Changing a minibinder against an Acinetobacter DUF306 domain-containing protein

Target, the Acinetobacter DUF306 domain-containing protein: MKIKYLVLALLPLSLMACHKMQNETDNVVSQVNTSAEENLSEYNWTYQGAKASKPLVLSFAADQKLSIETGCNSQGGTWKVEGNTIVTSPLVSTLMACVDNDLKKQEDLSIEVFSEKKVPFEISTVNDQAILTVTDSKGQKHVFAGTKLSANS

Starting binder: GYTVTVTLDESYYDDDGDYYRTYNVEVDTDDGNYYYVRITHRDPSDGDRPFAFRVGNEEYTIQ

In silico complex, binder last:
């Protein structure tokens, strides 16, 4: 299950040097041909955890602008990739009253995970669905499903 | 802390009649870094608009 072998499969550069035989072999089959930054920017990422009346959606724009829609207030910041982490600025958020408790929890979650953090992340594909998994500062994982942007940002 | 400058950049009504304002929020950190974001906020019908922004864990009042 979770094994060091899986971590190695997330390092596609070594595959470029090893063309053993057939093309697969075995270990790195789901490599995408774009960088992690391009993959983050190709999708809107919808939170798959607790359900609320409006979705929690992340957007990592190619000009390094991070936008987060929590259903109540709007949030923004900057992002970049360093190694296997997303590095973020402090988030800026509007401060309107948010009376829906589940939407307020989404606001709190987005701040806890993405405000001025170094966020370990992994992008994978499950049944042709892009999946972003991030690890917050308490070590908890949060899963987002990618919906491809029509304009290729 | 931060030095935060908020500027109203544009405002408009959408096709449903809802009113939006876009703010530029410029942030200077006390360690000398700078960044800015654009935030579009929907105002309800009678001008209920944010009187503050949060940057990180701090609130900053709009002038």
């Amino acid at each position: 299950m979770k094994i060091k072998y899986l971590v190695l499969a997330l390092l596609p550069l070594s595959l470029m040097a090893c063309h053993k035989m057939q093309n697969e072999t075995d270990n790195v089959v789901s490599q995408v041909n774009t960088s992690a930054e391009e993959n983050l920017s190709e999708y809107n990422w919808t939170y798959q955890g607790a359900k609320a009346s409006k979705p929690l959606v992340l957007s990592f724009a190619a000009d390094q602008k991070l936008s987060i829609e929590t259903g109540c207030n709007s949030q923004g910041g900057t992002w970049k990739v360093e190694g296997n982490t997303i590095v973020t600025s402090p988030l800026v958020s509007t401060l309107m009253a948010c009376v829906d408790n589940d939407l307020k929890k989404q606001e709190d979650l987005s701040i806890e995970v993405f405000s001025e953090k170094k966020v370990p992340f992994e992008i994978s594909t499950v049944n042709d669905q892009a999946i972003l998994t991030v690890t917050d500062s308490k070590g908890q994982k949060h899963v987002f499903a990618g919906t491809k942007l029509s304009a290729n940002s | 802390g931060y030095t935060v400058t908020v500027t109203l950049d544009e405002s408009y009504y959408d096709d449903d009649g809802d009113y939006y304002r876009t703010y530029n929020v410029e942030v200077d950190t006390d360690d000398g870094n700078y960044y800015y974001v654009r935030i579009t906020h929907r105002d309800p019908s009678d001008g209920d608009r944010p009187f503050a922004f949060r940057v990180g864990n701090e609130e900053y009042t709009i002038q």

All structures and binding effects described here came from computation rather than measurement.

Round 1 put valine in place of Ile39 and asparagine in place of both His41 and Phe53, on the binder's third and fourth strands. Predicted affinity was far lower. The original side chains had rested against target Ser74, Val92, Thr94 and Met96, whereas the variant had no reliable placement. Smaller, mostly polar replacements probably covered this surface poorly. The starting design remained the parent, the best design so far and the basis for further changes.

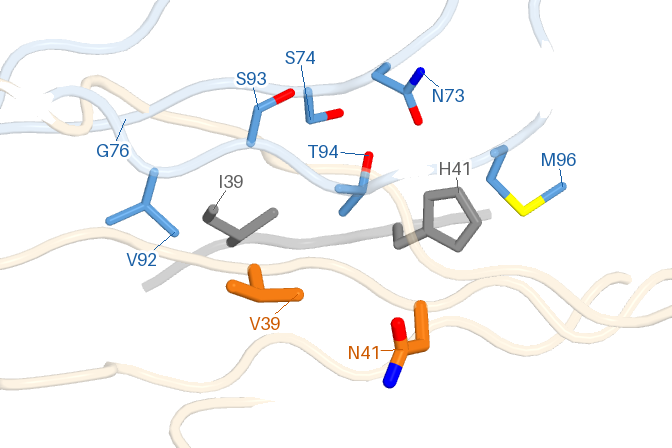
Asn41 and Val39 overlaid on the parent's pose near target Val92, Thr94 and Met96, with old side chains gray, new ones orange and target residues blue. Only one of the repeated predictions is pictured each time, with dashes for its possible hydrogen bonds; the text counts only contacts that most of the models share.

Round 2 tried tryptophan in place of Tyr2 and valine in place of Gly56, both in binder loops. Computed binding went down sharply. Tyr2 had touched target Pro90, and Gly56 had shared a backbone hydrogen bond with target Leu91. No convincing complex formed, perhaps because valine cannot adopt all of glycine's backbone shapes, though either change could have been responsible.

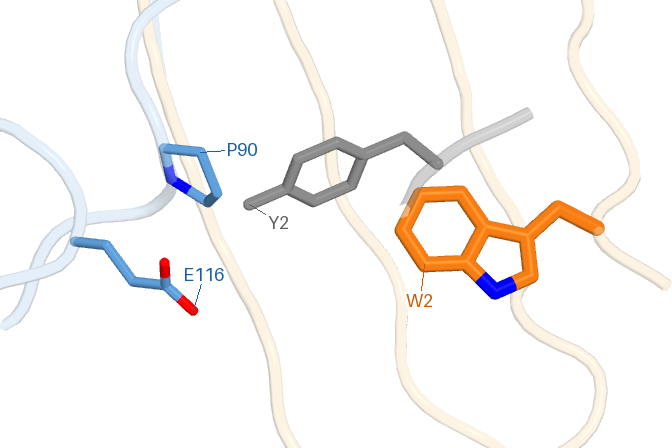
Tryptophan in place of Tyr2, overlaid near target Pro90 and Glu116.

In round 3, glutamate in place of Phe53 and lysine in place of Glu59, on the fifth strand, made the modelled interaction much weaker. Phe53 had contacted target Val92 and Thr94, and Glu59 target Leu95. The variant's position was uncertain. A charge beside nonpolar Val92 may have been costly, but the changes were not tested separately.

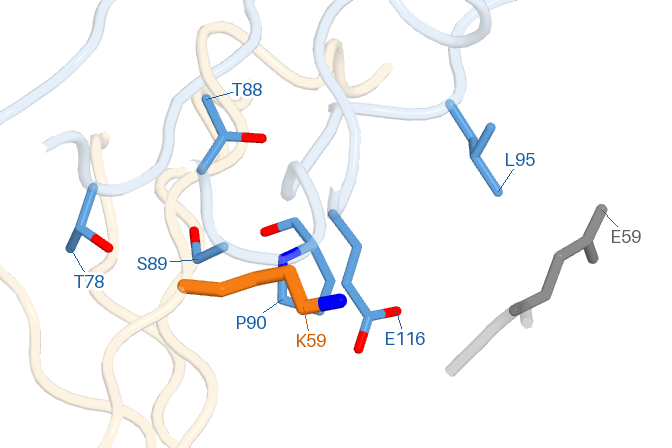
Lysine in place of Glu59, overlaid with target Pro90, Leu95 and Glu116.

Round 4 put alanine in place of Arg54 on the fourth strand, and the predicted effect was strongly negative. Arginine had lain against target Leu95 while its backbone hydrogen-bonded to that of target Ser93. Alanine can make the same bond, so the lack of a credible complex suggested that the longer side chain mattered.

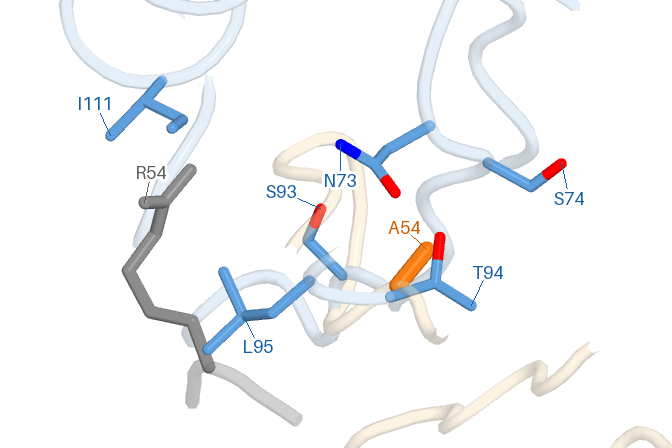
Alanine in place of Arg54, overlaid near target Ser93 and Leu95.

Round 5, with valine in place of Ala52 on the same strand, was predicted to be harmless but no improvement. Both residues touched target Leu95 and hydrogen-bonded to its backbone, so there was apparently room for a slightly larger group. The parent was retained.

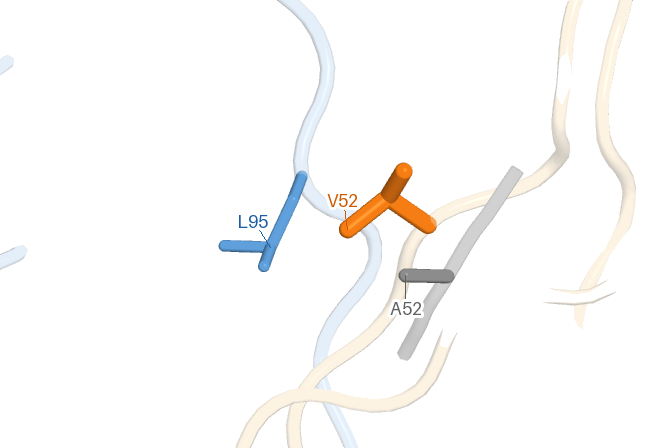
Valine in place of Ala52 beside target Leu95.

Round 6 put asparagine in place of both His41 and Phe53, leaving Ile39 alone. Predicted affinity was far lower. The two rings had covered target Val92, Thr94 and Met96, and with short amides the binder found no dependable position. The valine of round 1 was therefore not needed for such a loss.

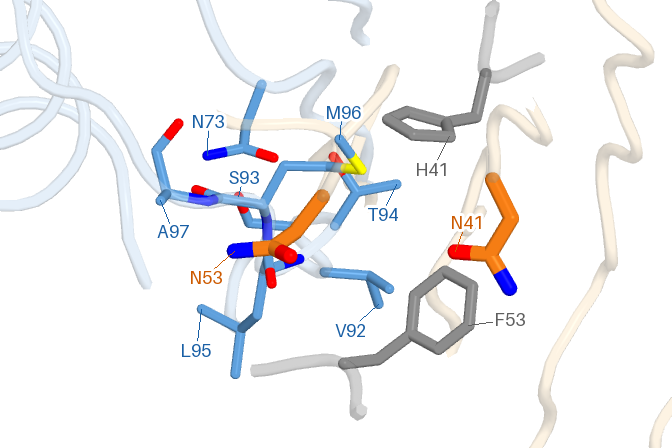
Asn41 and Asn53, overlaid near target Val92, Thr94 and Met96.

Round 7 combined isoleucine in place of Tyr35, asparagine in place of His41 and tryptophan in place of Val55. Computed binding went far down. Tyr35, on the third strand, had lain across target Thr78, Ser89 and Pro90, hydrogen-bonding to the Pro90 backbone, while Val55 on the fourth had met target Val92. With three interface positions altered and no trustworthy complex, the cause stayed unresolved.

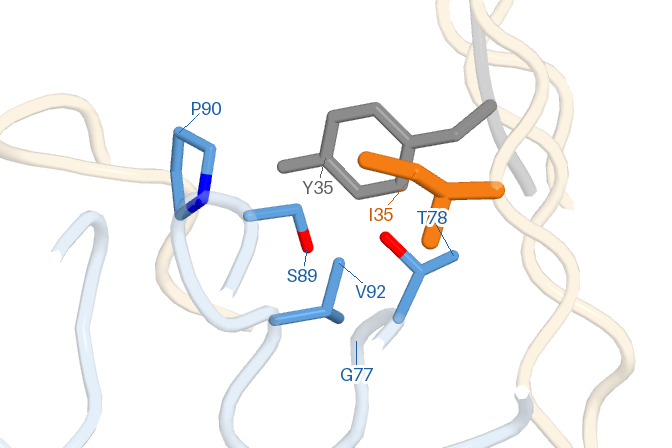
Isoleucine in place of Tyr35 near target Thr78, Ser89 and Pro90.

Round 8 tested threonine in place of Tyr35 alone, and the modelled interaction got weaker. Threonine only grazed target Thr78, Ser89 and Pro90, and the hydrogen bond disappeared. Although it also carries a hydroxyl, it was probably too short to stand in for tyrosine.

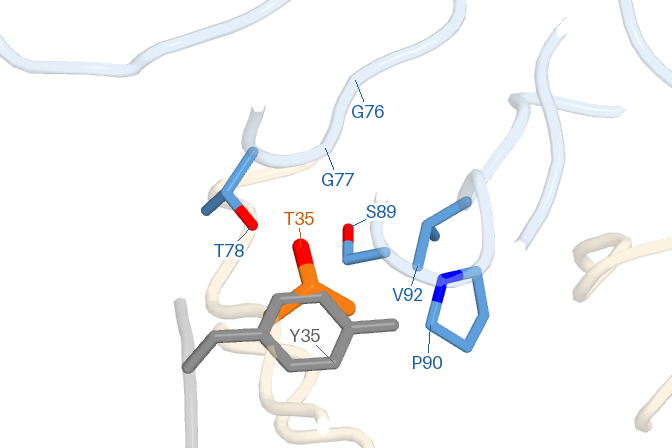
Threonine in place of Tyr35 near target Thr78, Ser89 and Pro90.

Round 9 brought asparagine in place of Tyr2, isoleucine in place of Arg49 and tyrosine in place of Phe53. The set was predicted to be very harmful. The binder's loop residue Arg49 had only brushed target Met96, so disturbing the aromatic contacts with target Pro90, Val92 and Thr94 seemed the likelier cause, but the variant could not be placed reliably.

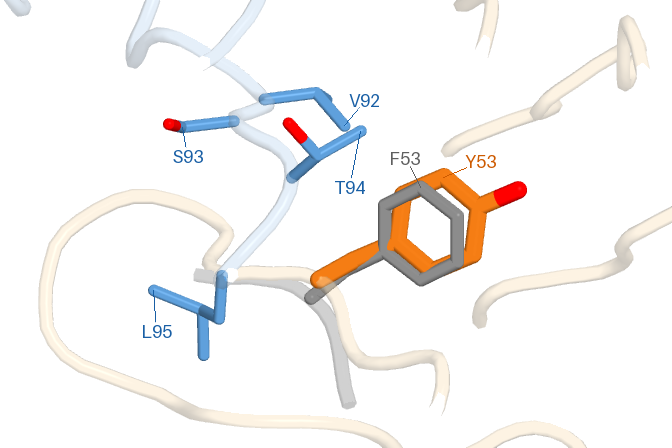
Tyrosine in place of Phe53 near target Val92 and Thr94.

In round 10, threonine in place of Tyr36 on the third strand gave higher predicted affinity. Tyrosine had leaned on target Lys65 and hydrogen-bonded to it through its own backbone, while threonine hardly reached it. The contacts did not explain the gain, though threonine's preference for strands may have helped. This variant became the parent.

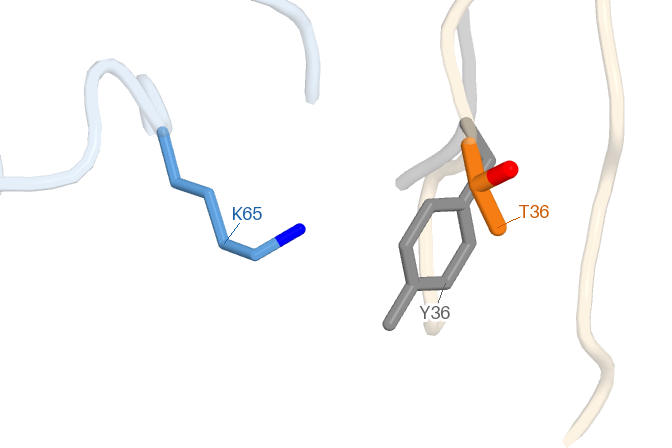
Threonine in place of Tyr36 beside target Lys65.

Round 11 put glutamine in place of His41 and asparagine in place of Gly47, and computed binding went up. In the parent, histidine had touched target Thr94. Glutamine, in a shifted pose, also reached target Met96 and hydrogen-bonded to the backbone of target Leu95. Its flexible amide was a plausible cause, although Asn47, in a loop without lasting target contact, could have acted indirectly. Both changes were carried forward.

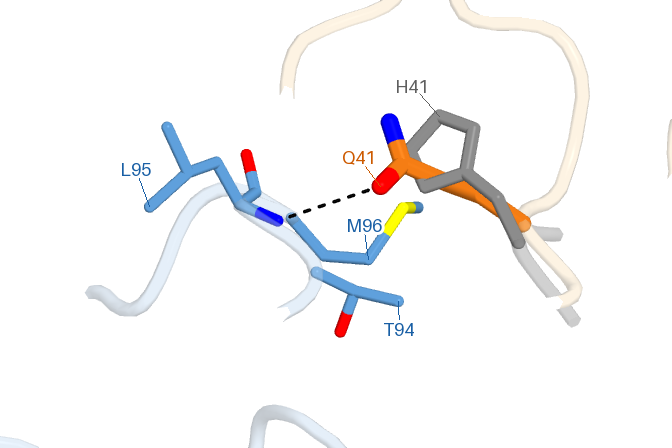
Glutamine in place of His41 near target Thr94, Leu95 and Met96.

Round 12 paired leucine in place of Tyr35 with asparagine in place of Phe53. The predicted effect was strongly negative, and no reliable complex emerged. Leucine could not supply tyrosine's hydrogen bond to target Pro90, which may have mattered, but asparagine at position 53 had also featured in earlier large losses.

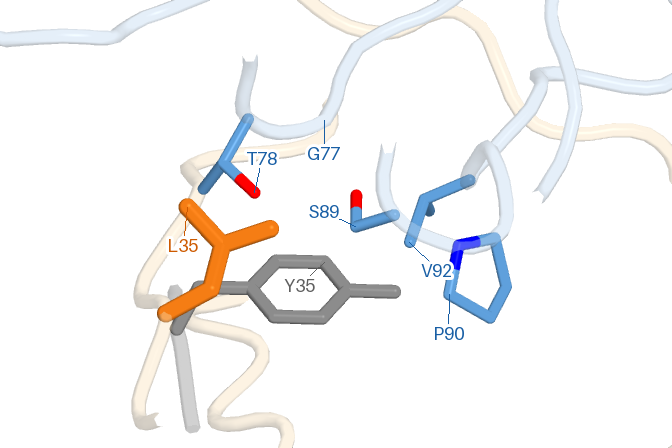
Leucine in place of Tyr35, overlaid near target Thr78, Ser89 and Pro90.

With valine in place of Phe53 in round 13, predicted affinity was lower. In this parent Phe53 only skimmed target Val92, Ser93 and Leu95, as did valine, so direct contacts explained little. Binder Tyr35 and Ala52 each lost a contact while Thr36 and Ile39 gained some, hinting that the ring helped position the sheet.

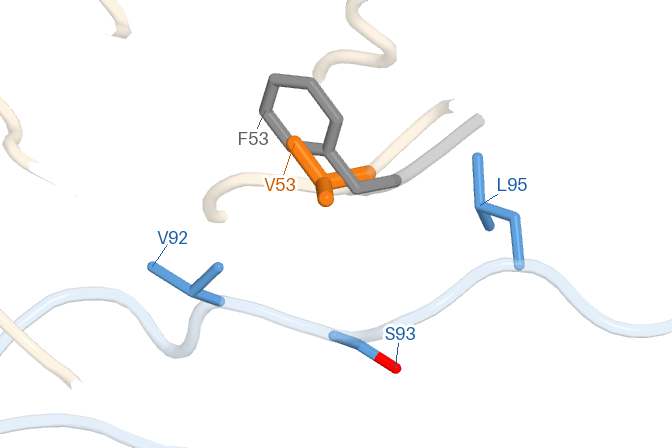
Valine in place of Phe53 near target Val92, Ser93 and Leu95.

Round 14 introduced alanine in place of Val6 and leucine in place of Glu59, and the modelled interaction got stronger. Position 6, on the first strand, had no persistent target contact either way, and Leu59 touched target Leu95 less than glutamate had. The contacts offered no explanation. Both changes entered the parent.

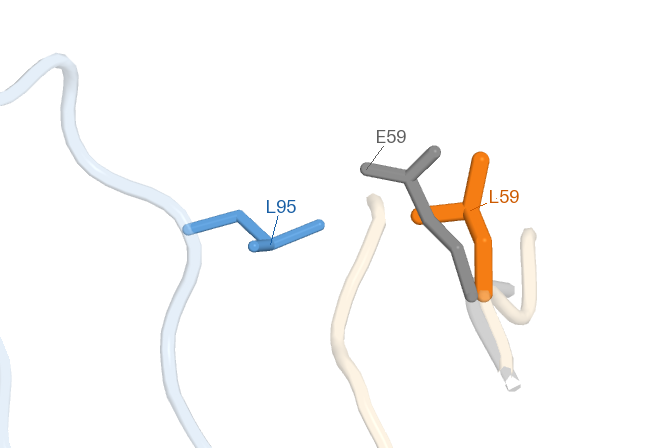
Leucine in place of Glu59 beside target Leu95.

Round 15 put tryptophan in place of Val25, on the second strand, and phenylalanine in place of Ala52. Computed binding went down steeply. Trp25 kept valine's contact with target Val92 and Phe52 settled against target Leu95, but binder Gln41 lost its hydrogen bond to Leu95. The added bulk may have disturbed the fit.

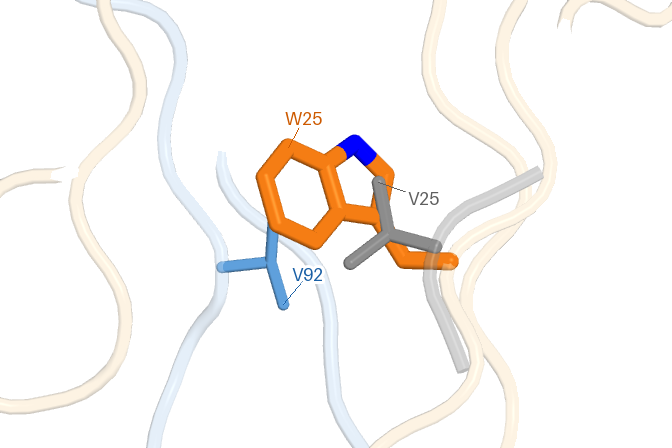
Tryptophan in place of Val25 beside target Val92.

In round 16, tryptophan in place of Tyr35 was predicted to be very harmful. The larger ring still covered target Thr78, Ser89 and Pro90, but lost target Gly77 and the hydrogen bond to Pro90. Hydrogen bonds from binder Tyr2 to target Glu116 and from binder Gln41 to target Leu95 also vanished. An aromatic ring alone was apparently not enough.

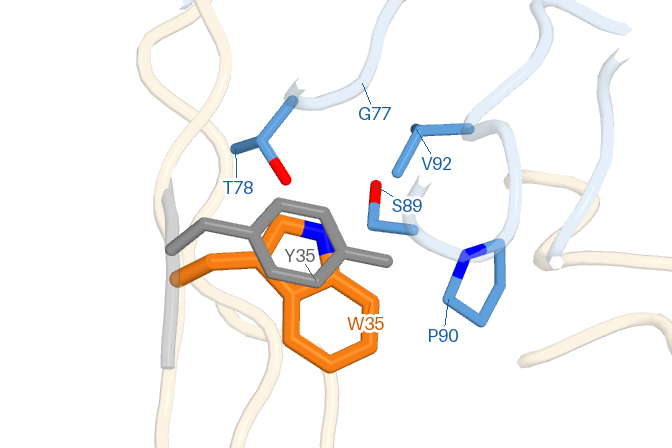
Tryptophan in place of Tyr35 near target Gly77, Thr78, Ser89 and Pro90.

Round 17 combined proline in place of Tyr19, leucine in place of Arg54 and arginine in place of Asn57. Predicted affinity was higher. The binder's loop residue Asn57 had scarcely reached target Ile111, whereas arginine lay against it and formed salt bridges with Asp108 and Glu112 on the same helix. In the shifted pose, Leu54 kept the backbone bond to target Ser93 and packed against both Ser93 and Leu95. Position 19, on the second strand, made no steady target contact before or after. Charge pairing and nonpolar packing were plausible contributors, though neither was isolated. All three changes were kept.

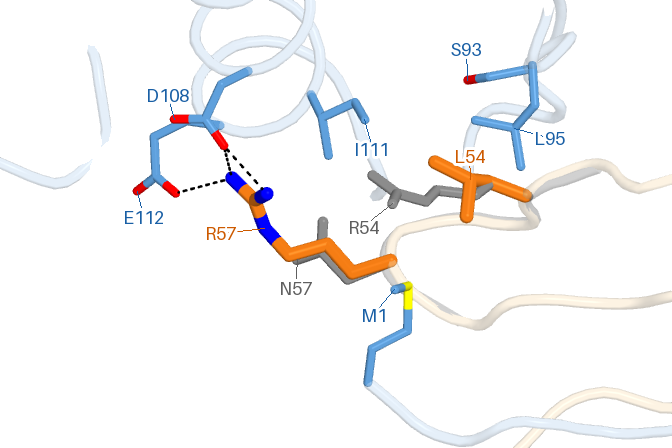
Leu54 and Arg57 near target Ser93, Leu95, Asp108, Ile111 and Glu112, with the old binder laid onto the new pose.

This design was the best overall, with far higher predicted affinity than the start and a confidently modelled interface.

Final binder: GYTVTATLDESYYDDDGDPYRTYNVEVDTDDGNYYTVRITQRDPSDNDRPFAFLVGRELYTIQ

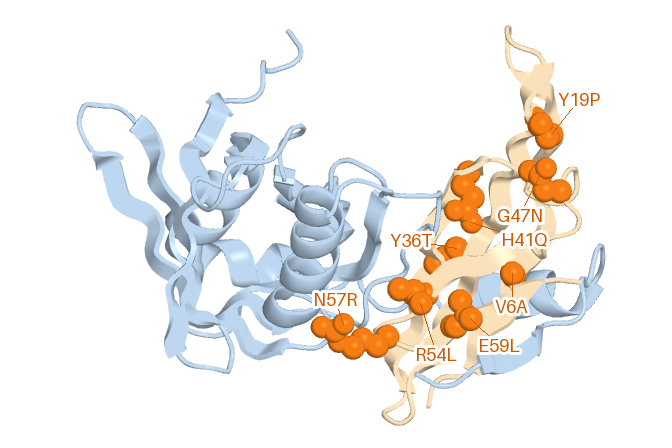
The final complex, with the target pale blue, the binder pale orange and side chains that differ from the start as orange spheres.

The predictions favored a binder that paired its backbone with target Leu91 and Ser93, through Gly56 and residue 54, and covered target Val92 with the aliphatic Val25, Val37 and Ile39. At binder position 35 they preferred tyrosine, whose ring and hydroxyl both engaged the patch around target Pro90, with binder Tyr2 and Thr29 alongside. As parts of combined changes, they also favored glutamine at 41 to hydrogen-bond with the backbone of target Leu95 and Met96, leucine at 54 to cover Leu95, and arginine at 57 to meet the target's acidic helix. Threonine at 36 and phenylalanine at 53 were preferred despite ending with little direct contact.

The predictions disfavored threonine or tryptophan at 35, valine at 53 and alanine at 54. Combinations that made position 53 more polar, enlarged Val55 or Gly56, or placed large rings at 25 and 52 also fared poorly.